An aspartate in a loop, with glutamates from a helix nearby, gave an acidic corner to the binding site on the target, a mechanosensitive ion channel MscS domain-containing protein from Paenibacillus. The design was a 73-residue minibinder. Every structure and every change in binding described here came from computer prediction, not from measurement.

Target sequence: MCFFCWKPSRELERRVRRLEVEFEAFRELTAGEIQRLEQEQLALKAEVTTLRGELLELEGQWIALTAEVAELREQVETGLFPQPELRAFLESKLGDTVSITLPDASLQGVVITVGVDAVQIREASGELVTIPLAQITAVQ

Starting binder: EESYEFVAVRPTADDDDPPAVLYFPDRLRPRPDGPPDPDEYARRYEPIARRLLRRLPGYPADDYTFRLRRFRR

Modelled complex:
């Protein structure tokens, strides 16, 4: 049984064992680097998701602001500013006769329709008159 | 004593549809030299009238045209 006692076989076994140790150390180092890169990739993906959500929020705010600016611009250009208290009063007078005071006129009629910017009355002649709320100085 | 008003008329509707009279005091005042220029009033007041009617229930504003009419009061 001499083949297991061969001197070159012992030296080869030591060399193989040393290579195995070095290979396992390399595998552990490489696995650590892969894990670190995977963690960095996950962190970057989370950051991109967060930034994408922030961009969608900002886009929504921009759309809303642009719509508000367009509405305010129309109010200035037309002179049709909101009159919520006057509108509510006239809504309470639907079907009733009111007297409306304007800068150059006084009108009297039955309240037919009340809108955001105007009231419509029917005069005694049967004619429908549409009056911008912004022009009314008094109502009774 | 004489003044003018801006009237919305539905050109494609039945003849029995009444006009919607629009009151804009600054443009309806009597003028010392005669009736107001229809083209000047149309340029200035038609866009305002369309916005106003568009927001009034029961008025499909795009169906209406506008003209001046003598105000009888």
């Amino acid at each position: 049984m001499c083949f297991f006692c061969w001197k070159p076989s012992r030296e080869l076994e030591r060399r193989v064992r040393r290579l195995e140790v070095e290979f396992e150390a390399f595998r552990e180092l490489t696995a650590g680097e892969i894990q670190r890169l995977e963690q960095e990739q996950l962190a970057l993906k989370a950051e991109v998701t967060t930034l994408r959500g922030e961009l969608l929020e900002l886009e929504g705010q921009w759309i809303a602001l642009t719509a508000e600016v367009a509405e305010l611009r129309e109010q200035v250009e037309t002179g049709l500013f909101p009159q919520p208290e006057l509108r509510a009063f006239l809504e309470s007078k639907l079907g009733d006769t009111v007297s409306i005071t304007l800068p150059d006129a006084s009108l009297q009629g039955v309240v037919i329709t009340v809108g955001v910017d105007a009231v419509q009355i029917r005069e005694a002649s049967g004619e429908l008159v549409t009056i911008p709320l912004a022009q009314i100085t008094a109502v009774q | 004593e004489e003044s003018y008003e801006f009237v919305a008329v539905r050109p494609t509707a039945d003849d029995d549809d009444p006009p919607a009279v629009l009151y804009f005091p600054d443009r309806l005042r009597p003028r010392p030299d005669g009736p107001p220029d229809p083209d000047e009033y149309a340029r200035r007041y038609e866009p305002i009238a369309r916005r106003l009617l568009r927001r009034l229930p029961g008025y499909p504003a795009d169906d209406y045209t506008f003209r001046l009419r003598r105000f009888r009061r």

In the starting model, the binder's second strand paired with the target strand carrying L128 and T130. The binder's helix lay across target T78 and L80 and reached that aspartate, D117, along with target E71 and E74. Each trial mutated the best design so far, called the reference, and was compared with it.

In terms of predicted binding, E5->R in the first trial was a step backward from the reference. Binder E5, in the first strand, sat near the like charge of target E127, so reversing it looked reasonable electrostatically. The variant, however, could not be placed reliably on the target, and the contacts did not explain why.

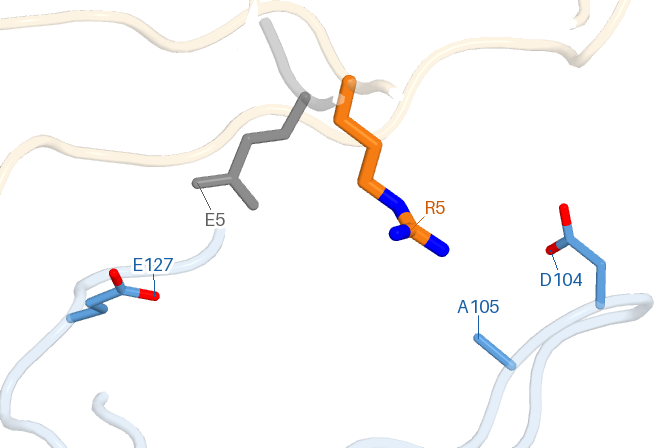
E5->R near target D104, A105 and E127, with the old side chain in gray, the new one in orange and target residues in blue. Dashes in these pictures mark polar contacts in a single prediction; the text follows the consensus of the predictions, so the two can differ.

In the second trial, L52->T + R69->H was predicted to bind far more weakly than the reference. The binder's helical L52 had rested against target L80 and P132, while R69, in its third strand, formed a salt bridge with target E127. No dependable model of the complex emerged. Threonine offers less nonpolar surface and histidine is mostly uncharged, so either mutation could have been responsible.

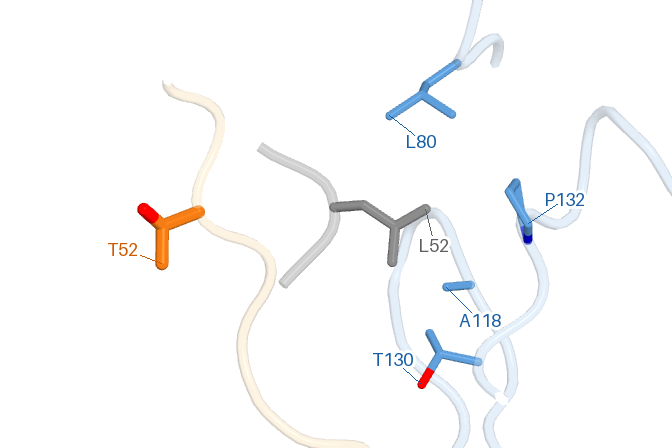
L52->T, laid onto the earlier design's pose, with target L80, A118, T130 and P132.

The V21->P + I48->R variant of the third trial was computed to bind much less strongly than the reference, and its position on the target was uncertain. Binder V21 had made backbone hydrogen bonds with target L128 and T130, and binder I48 had leaned on target T78 and L80. Proline can disrupt strand pairing, and arginine brought charge to a largely nonpolar contact, but the trial did not separate these effects.

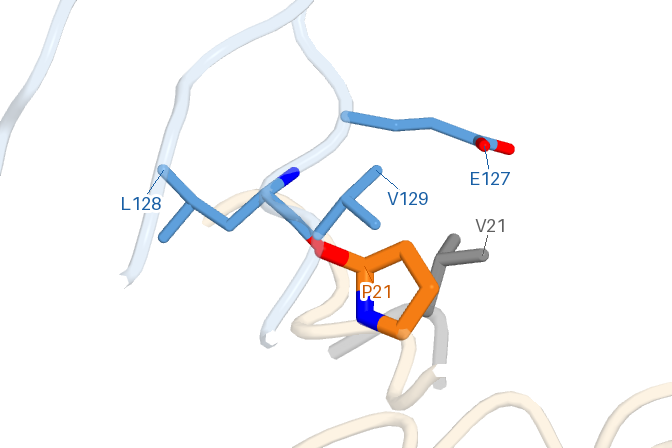
V21->P beside target E127, L128 and V129.

L56->I, applied in the fourth trial, yielded a far looser binder in the prediction. L56 lay in the loop after the binder's helix, against target T113, and the variant had no trustworthy placement. Isoleucine matches leucine in size but branches closer to the backbone, which suggested that this spot depended on shape as well as hydrophobicity.

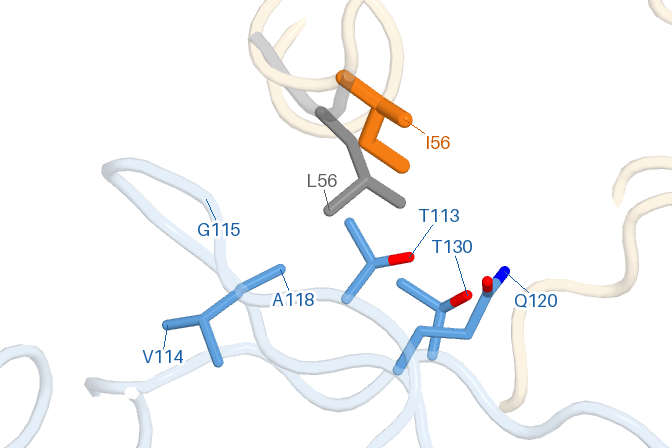
L56->I among target T113, V114, G115, A118, Q120 and T130.

When I48->Y was introduced in the fifth trial, predicted binding was weakened. The isoleucine had fitted against target T78 and L80, whereas the tyrosine variant never settled into a convincing arrangement. A broad aromatic ring with a polar tip may have been too much for that small patch.

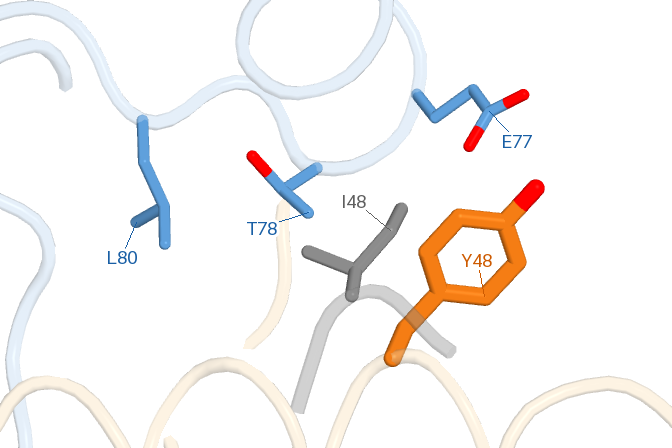
I48->Y next to target E77, T78 and L80.

After V21->P alone, in the sixth trial, the binder was expected to bind more loosely. The valine's contact with target E127 and its backbone pairing with target L128 and T130 gave way to an uncertain complex. Proline lacks the amide hydrogen that strand pairing uses, a likely cause. The drop was smaller than in the third trial, suggesting that I48->R had added to the damage there.

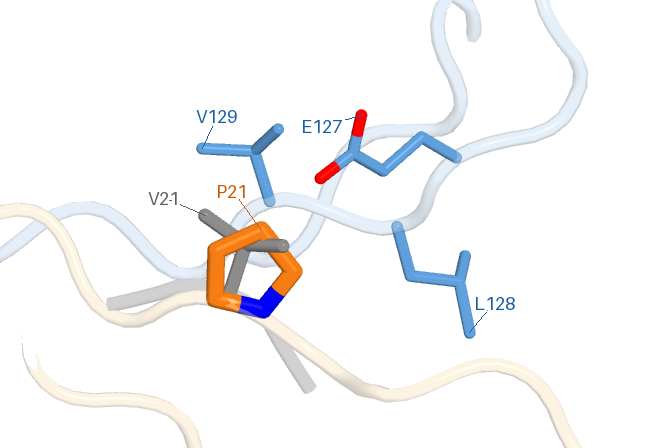
V21->P with target E127, L128 and V129.

In the seventh trial, A20->L + R55->V was a step down in predicted binding. A20, in the binder's pairing strand, had only grazed target L128 and T130. R55, in its helix, had formed salt bridges with target E71 and D117 and lain against target V116. The variant's binding mode was unresolved. Losing the charge was a plausible cause, although the bulkier leucine could not be excluded.

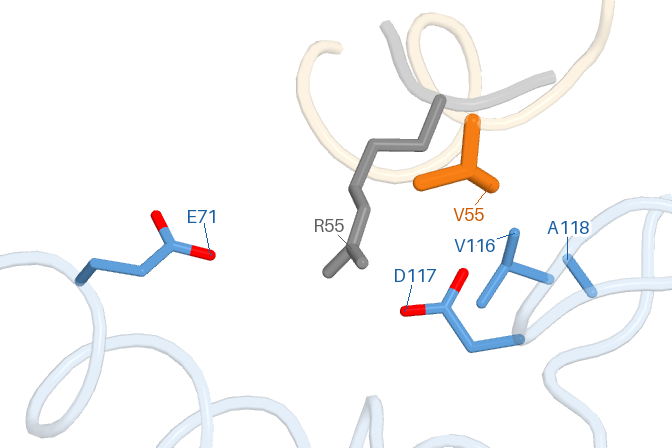
R55->V near target E71, V116, D117 and A118.

Set against the reference, the R51->L variant of the eighth trial bound far more weakly in the model. Binder R51 had paired its charge with target E71, E74 and D117 while also resting on target T78 and L80. With leucine, no reliable complex was found. A nonpolar side chain might replace some of the packing, but not the salt bridges, so the charge probably mattered.

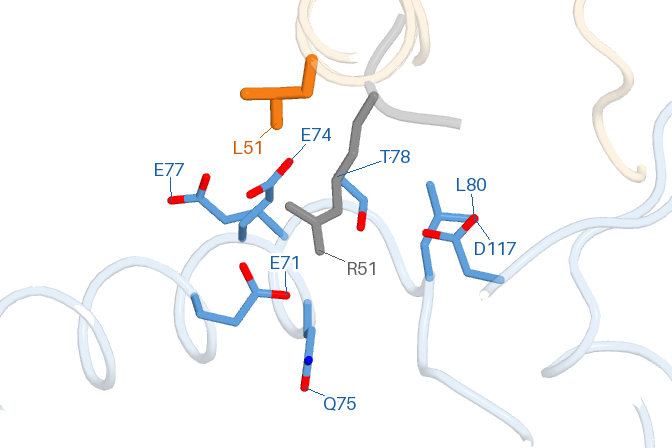
R51->L with target E71, E74, T78, L80 and D117.

The ninth trial's A20->T variant was predicted to bind more strongly than the reference. Where the binder's alanine had hardly reached the target, threonine made hydrogen bonds to target Q120 and T130 and to the backbone of target L128. Binder R55 also gained a backbone hydrogen bond with target V116. Threonine suits strands, and its hydroxyl apparently found polar partners that alanine could not use. This variant became the reference.

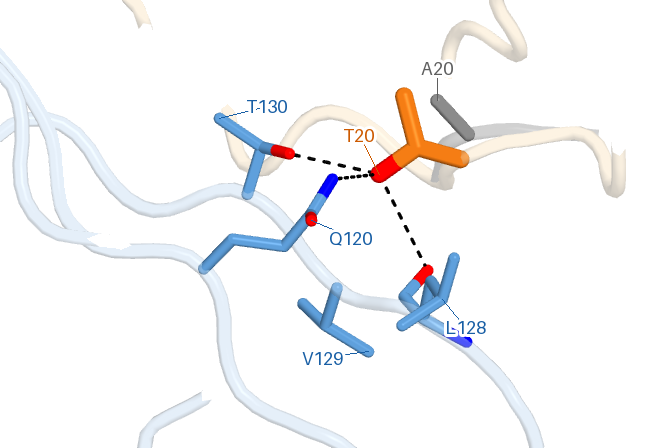
A20->T beside target Q120, L128, V129 and T130.

P25->Q, in the tenth trial, yielded a binder computed to be about equivalent to the reference. The proline, in a binder loop, had rested on target Q135. Glutamine kept that contact, reached target P103 and added a backbone-mediated hydrogen bond with Q135. These extra contacts brought no clear benefit, and the proline stayed.

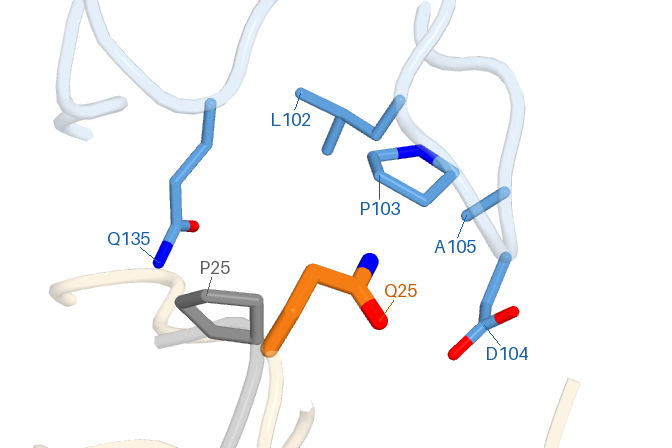
P25->Q near target L102, P103, D104, A105 and Q135.

When I48->A + R55->K entered the reference in the eleventh trial, predicted binding was greatly weakened. Alanine lost the hold on target T78 and L80. Lysine kept the salt bridge to target D117 but lost the one to target E71, along with the packing and backbone hydrogen bond to target V116. A new contact between binder L56 and target A118 did not compensate. Both shorter side chains gave something up, so neither could be blamed alone.

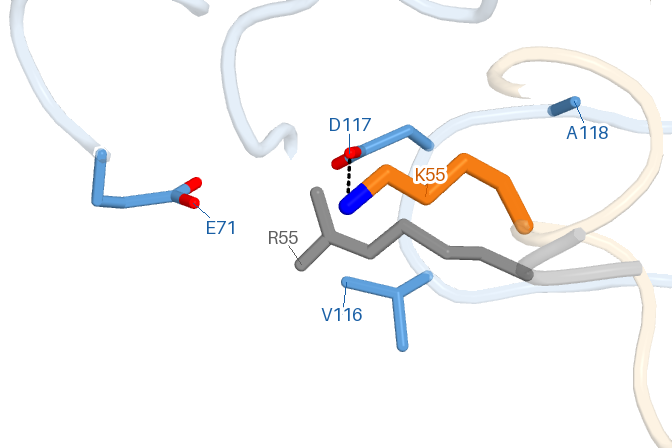
R55->K with target E71, V116, D117 and A118.

After T20->V in the twelfth trial, the binder was expected to bind more loosely. Valine has nearly the shape of threonine, with a methyl in place of the hydroxyl. It merely brushed target Q120, L128 and T130, without the hydrogen bonds, and binder R55 lost its backbone bond with target V116. The comparison pointed to the hydroxyl, more than the branched shape, as the source of threonine's advantage.

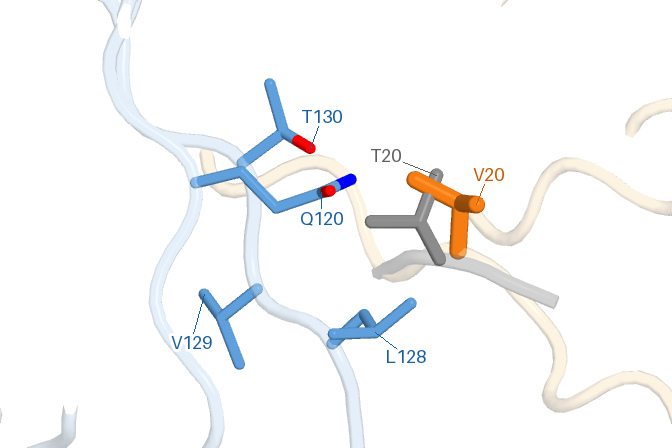
T20->V beside target Q120, L128, V129 and T130.

In terms of predicted binding, L22->I in the thirteenth trial was an improvement over the reference. The leucine, in the binder's pairing strand, had packed against target T130, and isoleucine touched it only lightly, so the contacts did not explain the gain. Isoleucine's preference for strands may have steadied the paired backbone. The mutation was carried forward.

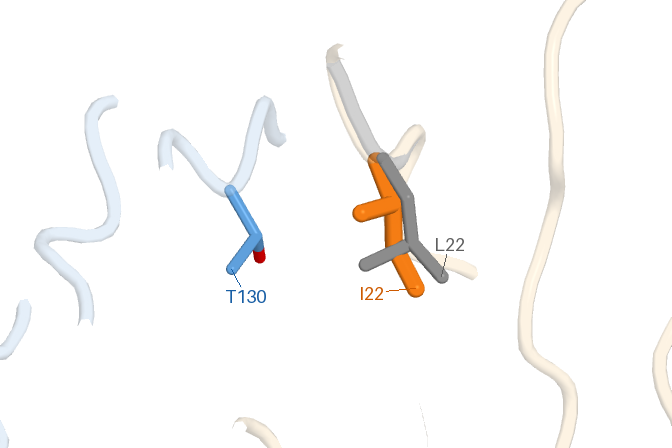
L22->I next to target T130.

In the fourteenth trial, R55->I was predicted to bind far more weakly than the reference. The arginine had linked target E71 and D117 and contacted target V116 through both packing and backbone, while the isoleucine variant had no dependable placement. This mutation isolated position 55. Together with the earlier valine and lysine variants, it suggested a need for both positive charge and arginine's reach.

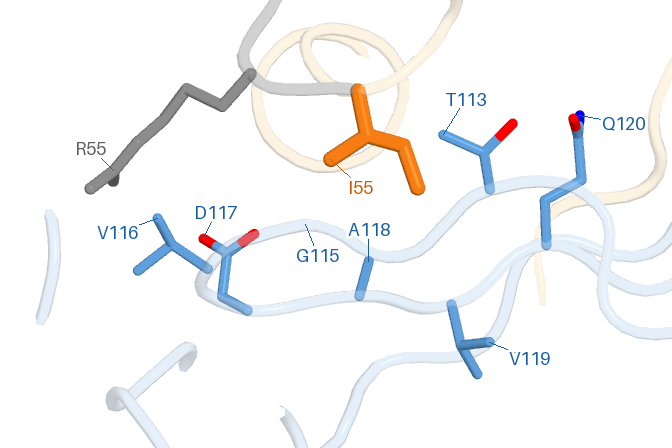
R55->I near target G115, V116, D117 and A118.

The F24->V + L28->M variant of the fifteenth trial was computed to bind about as strongly as the reference. Both positions lay in a binder loop. F24's faint contact with target P132 disappeared, and M28 just reached target D104, where leucine had made no lasting contact. Binder L52, L56 and P57 picked up contacts with target D117, Q120 and V114, respectively, without a net benefit. The reference stood.

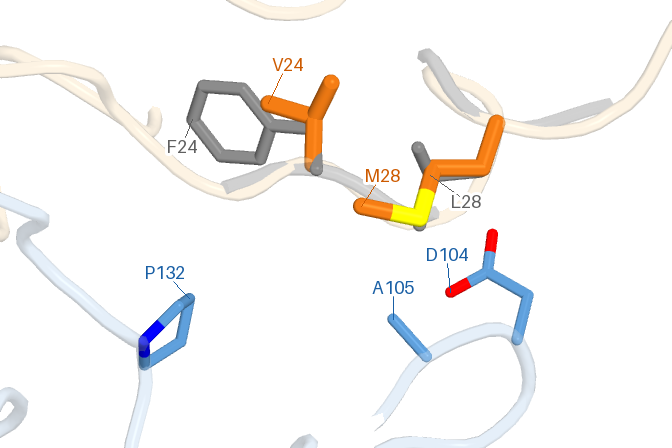
F24->V + L28->M with target D104, A105 and P132.

D14->P + D17->A, applied in the sixteenth trial, yielded a tighter binder in the prediction. Neither of these binder loop positions contacted the target consistently, before or after, so direct contacts offered no explanation. Removing negative charge may have eased repulsion from the acidic target, or proline may have stiffened the loop. Both mutations were kept, with their separate shares unknown.

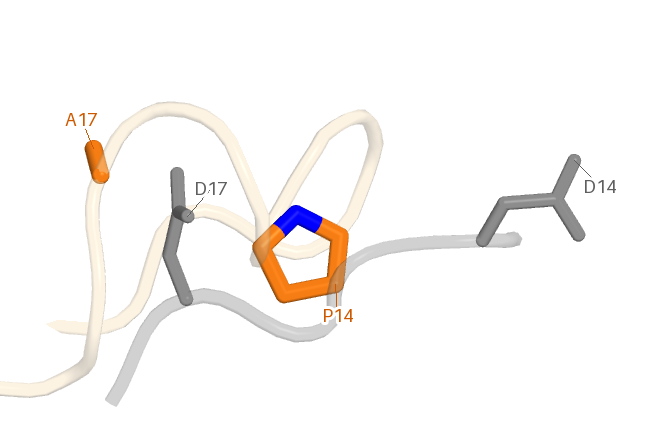
D14->P + D17->A, with the old binder laid onto the new pose and no target residue close enough to be drawn.

When P38->R + L52->M was introduced in the seventeenth trial, predicted binding was improved. Position 38, in the binder's helix, stayed clear of the target. M52 kept leucine's contacts with target L80, A118 and P132 and extended to target T130. Binder I22 also settled against T130, while binder R73 lost a salt bridge with target E127. Flexible methionine may have filled the space better, but the added positive charge could also have helped. The pair entered the reference.

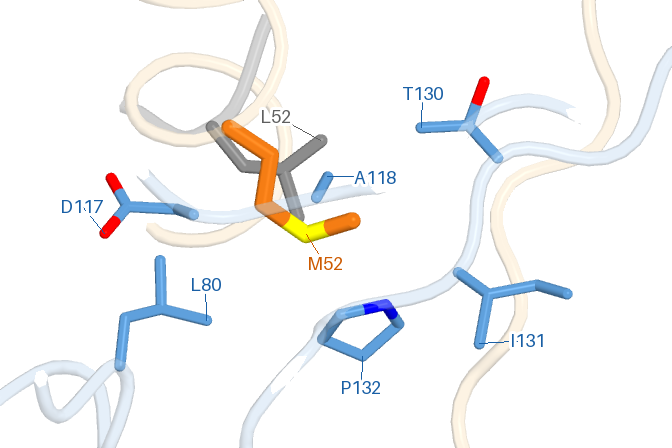
L52->M among target L80, D117, A118, T130, I131 and P132.

After R55->M + P57->W in the eighteenth trial, the binder was expected to bind far more loosely. Methionine only skimmed target V116 and D117, without arginine's salt bridges or backbone hydrogen bond. Tryptophan traded proline's light contacts with target T113, V114 and G115 for an equally light one with target Q120. Binder T20 lost its hydrogen bonds to target Q120 and L128, and binder P18 left L128, although binder R27 and L56 gained contacts with target D104 and V114, respectively. The result fitted the other substitutions of R55, but tryptophan's part was not isolated.

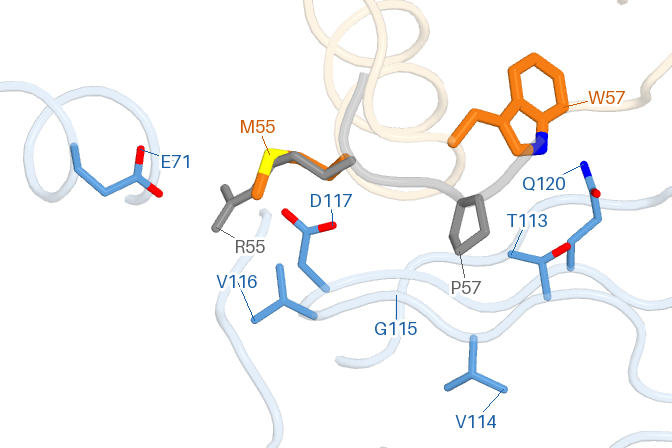
R55->M + P57->W with target E71, T113, V114, G115, V116, D117 and Q120.

The best design overall came from the seventeenth trial and carried D14->P + D17->A + A20->T + L22->I + P38->R + L52->M. It was predicted to bind far better than the starting design, and its interface was modelled with confidence.

Final binder: EESYEFVAVRPTAPDDAPPTVIYFPDRLRPRPDGPPDRDEYARRYEPIARRMLRRLPGYPADDYTFRLRRFRR

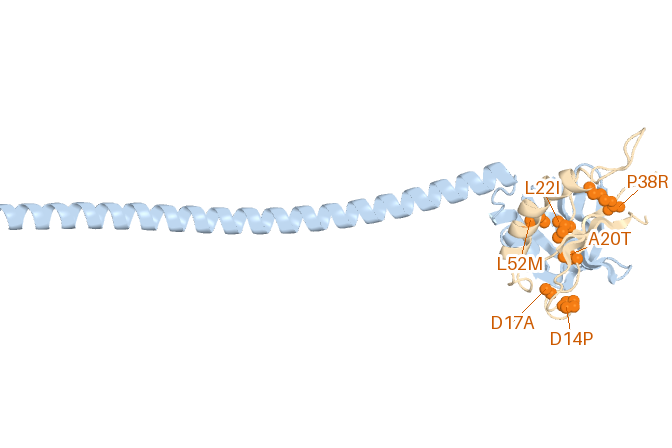
The whole final complex, with the target in pale blue, the binder in pale orange and side chains that differ from the start as orange spheres.

The predictions favored a binder that combined strand pairing with a helix bearing both charged and nonpolar side chains. Along target L128 to T130, they favored a hydroxyl at binder position 20, a residue able to donate a backbone hydrogen bond at 21, and isoleucine over leucine at 22. At the acidic corner of target E71 and D117, they favored arginine at both binder positions 51 and 55. Medium-sized aliphatic side chains suited the neighboring surface: binder I48 against target T78 and L80, binder L56 against target T113, and binder M52 between target L80, A118, T130 and P132, although methionine was only tried alongside another mutation. A less acidic binder loop around positions 14 and 17 was also preferred, for uncertain reasons.

The predictions argued against proline in the pairing strand, nonpolar replacements for the helix arginines or T20, tyrosine at binder position 48 and isoleucine at 56. They also gave no support to reversing the charge of binder E5, or to adding contacts through the loop from positions 24 to 28, which left computed binding about where it had been.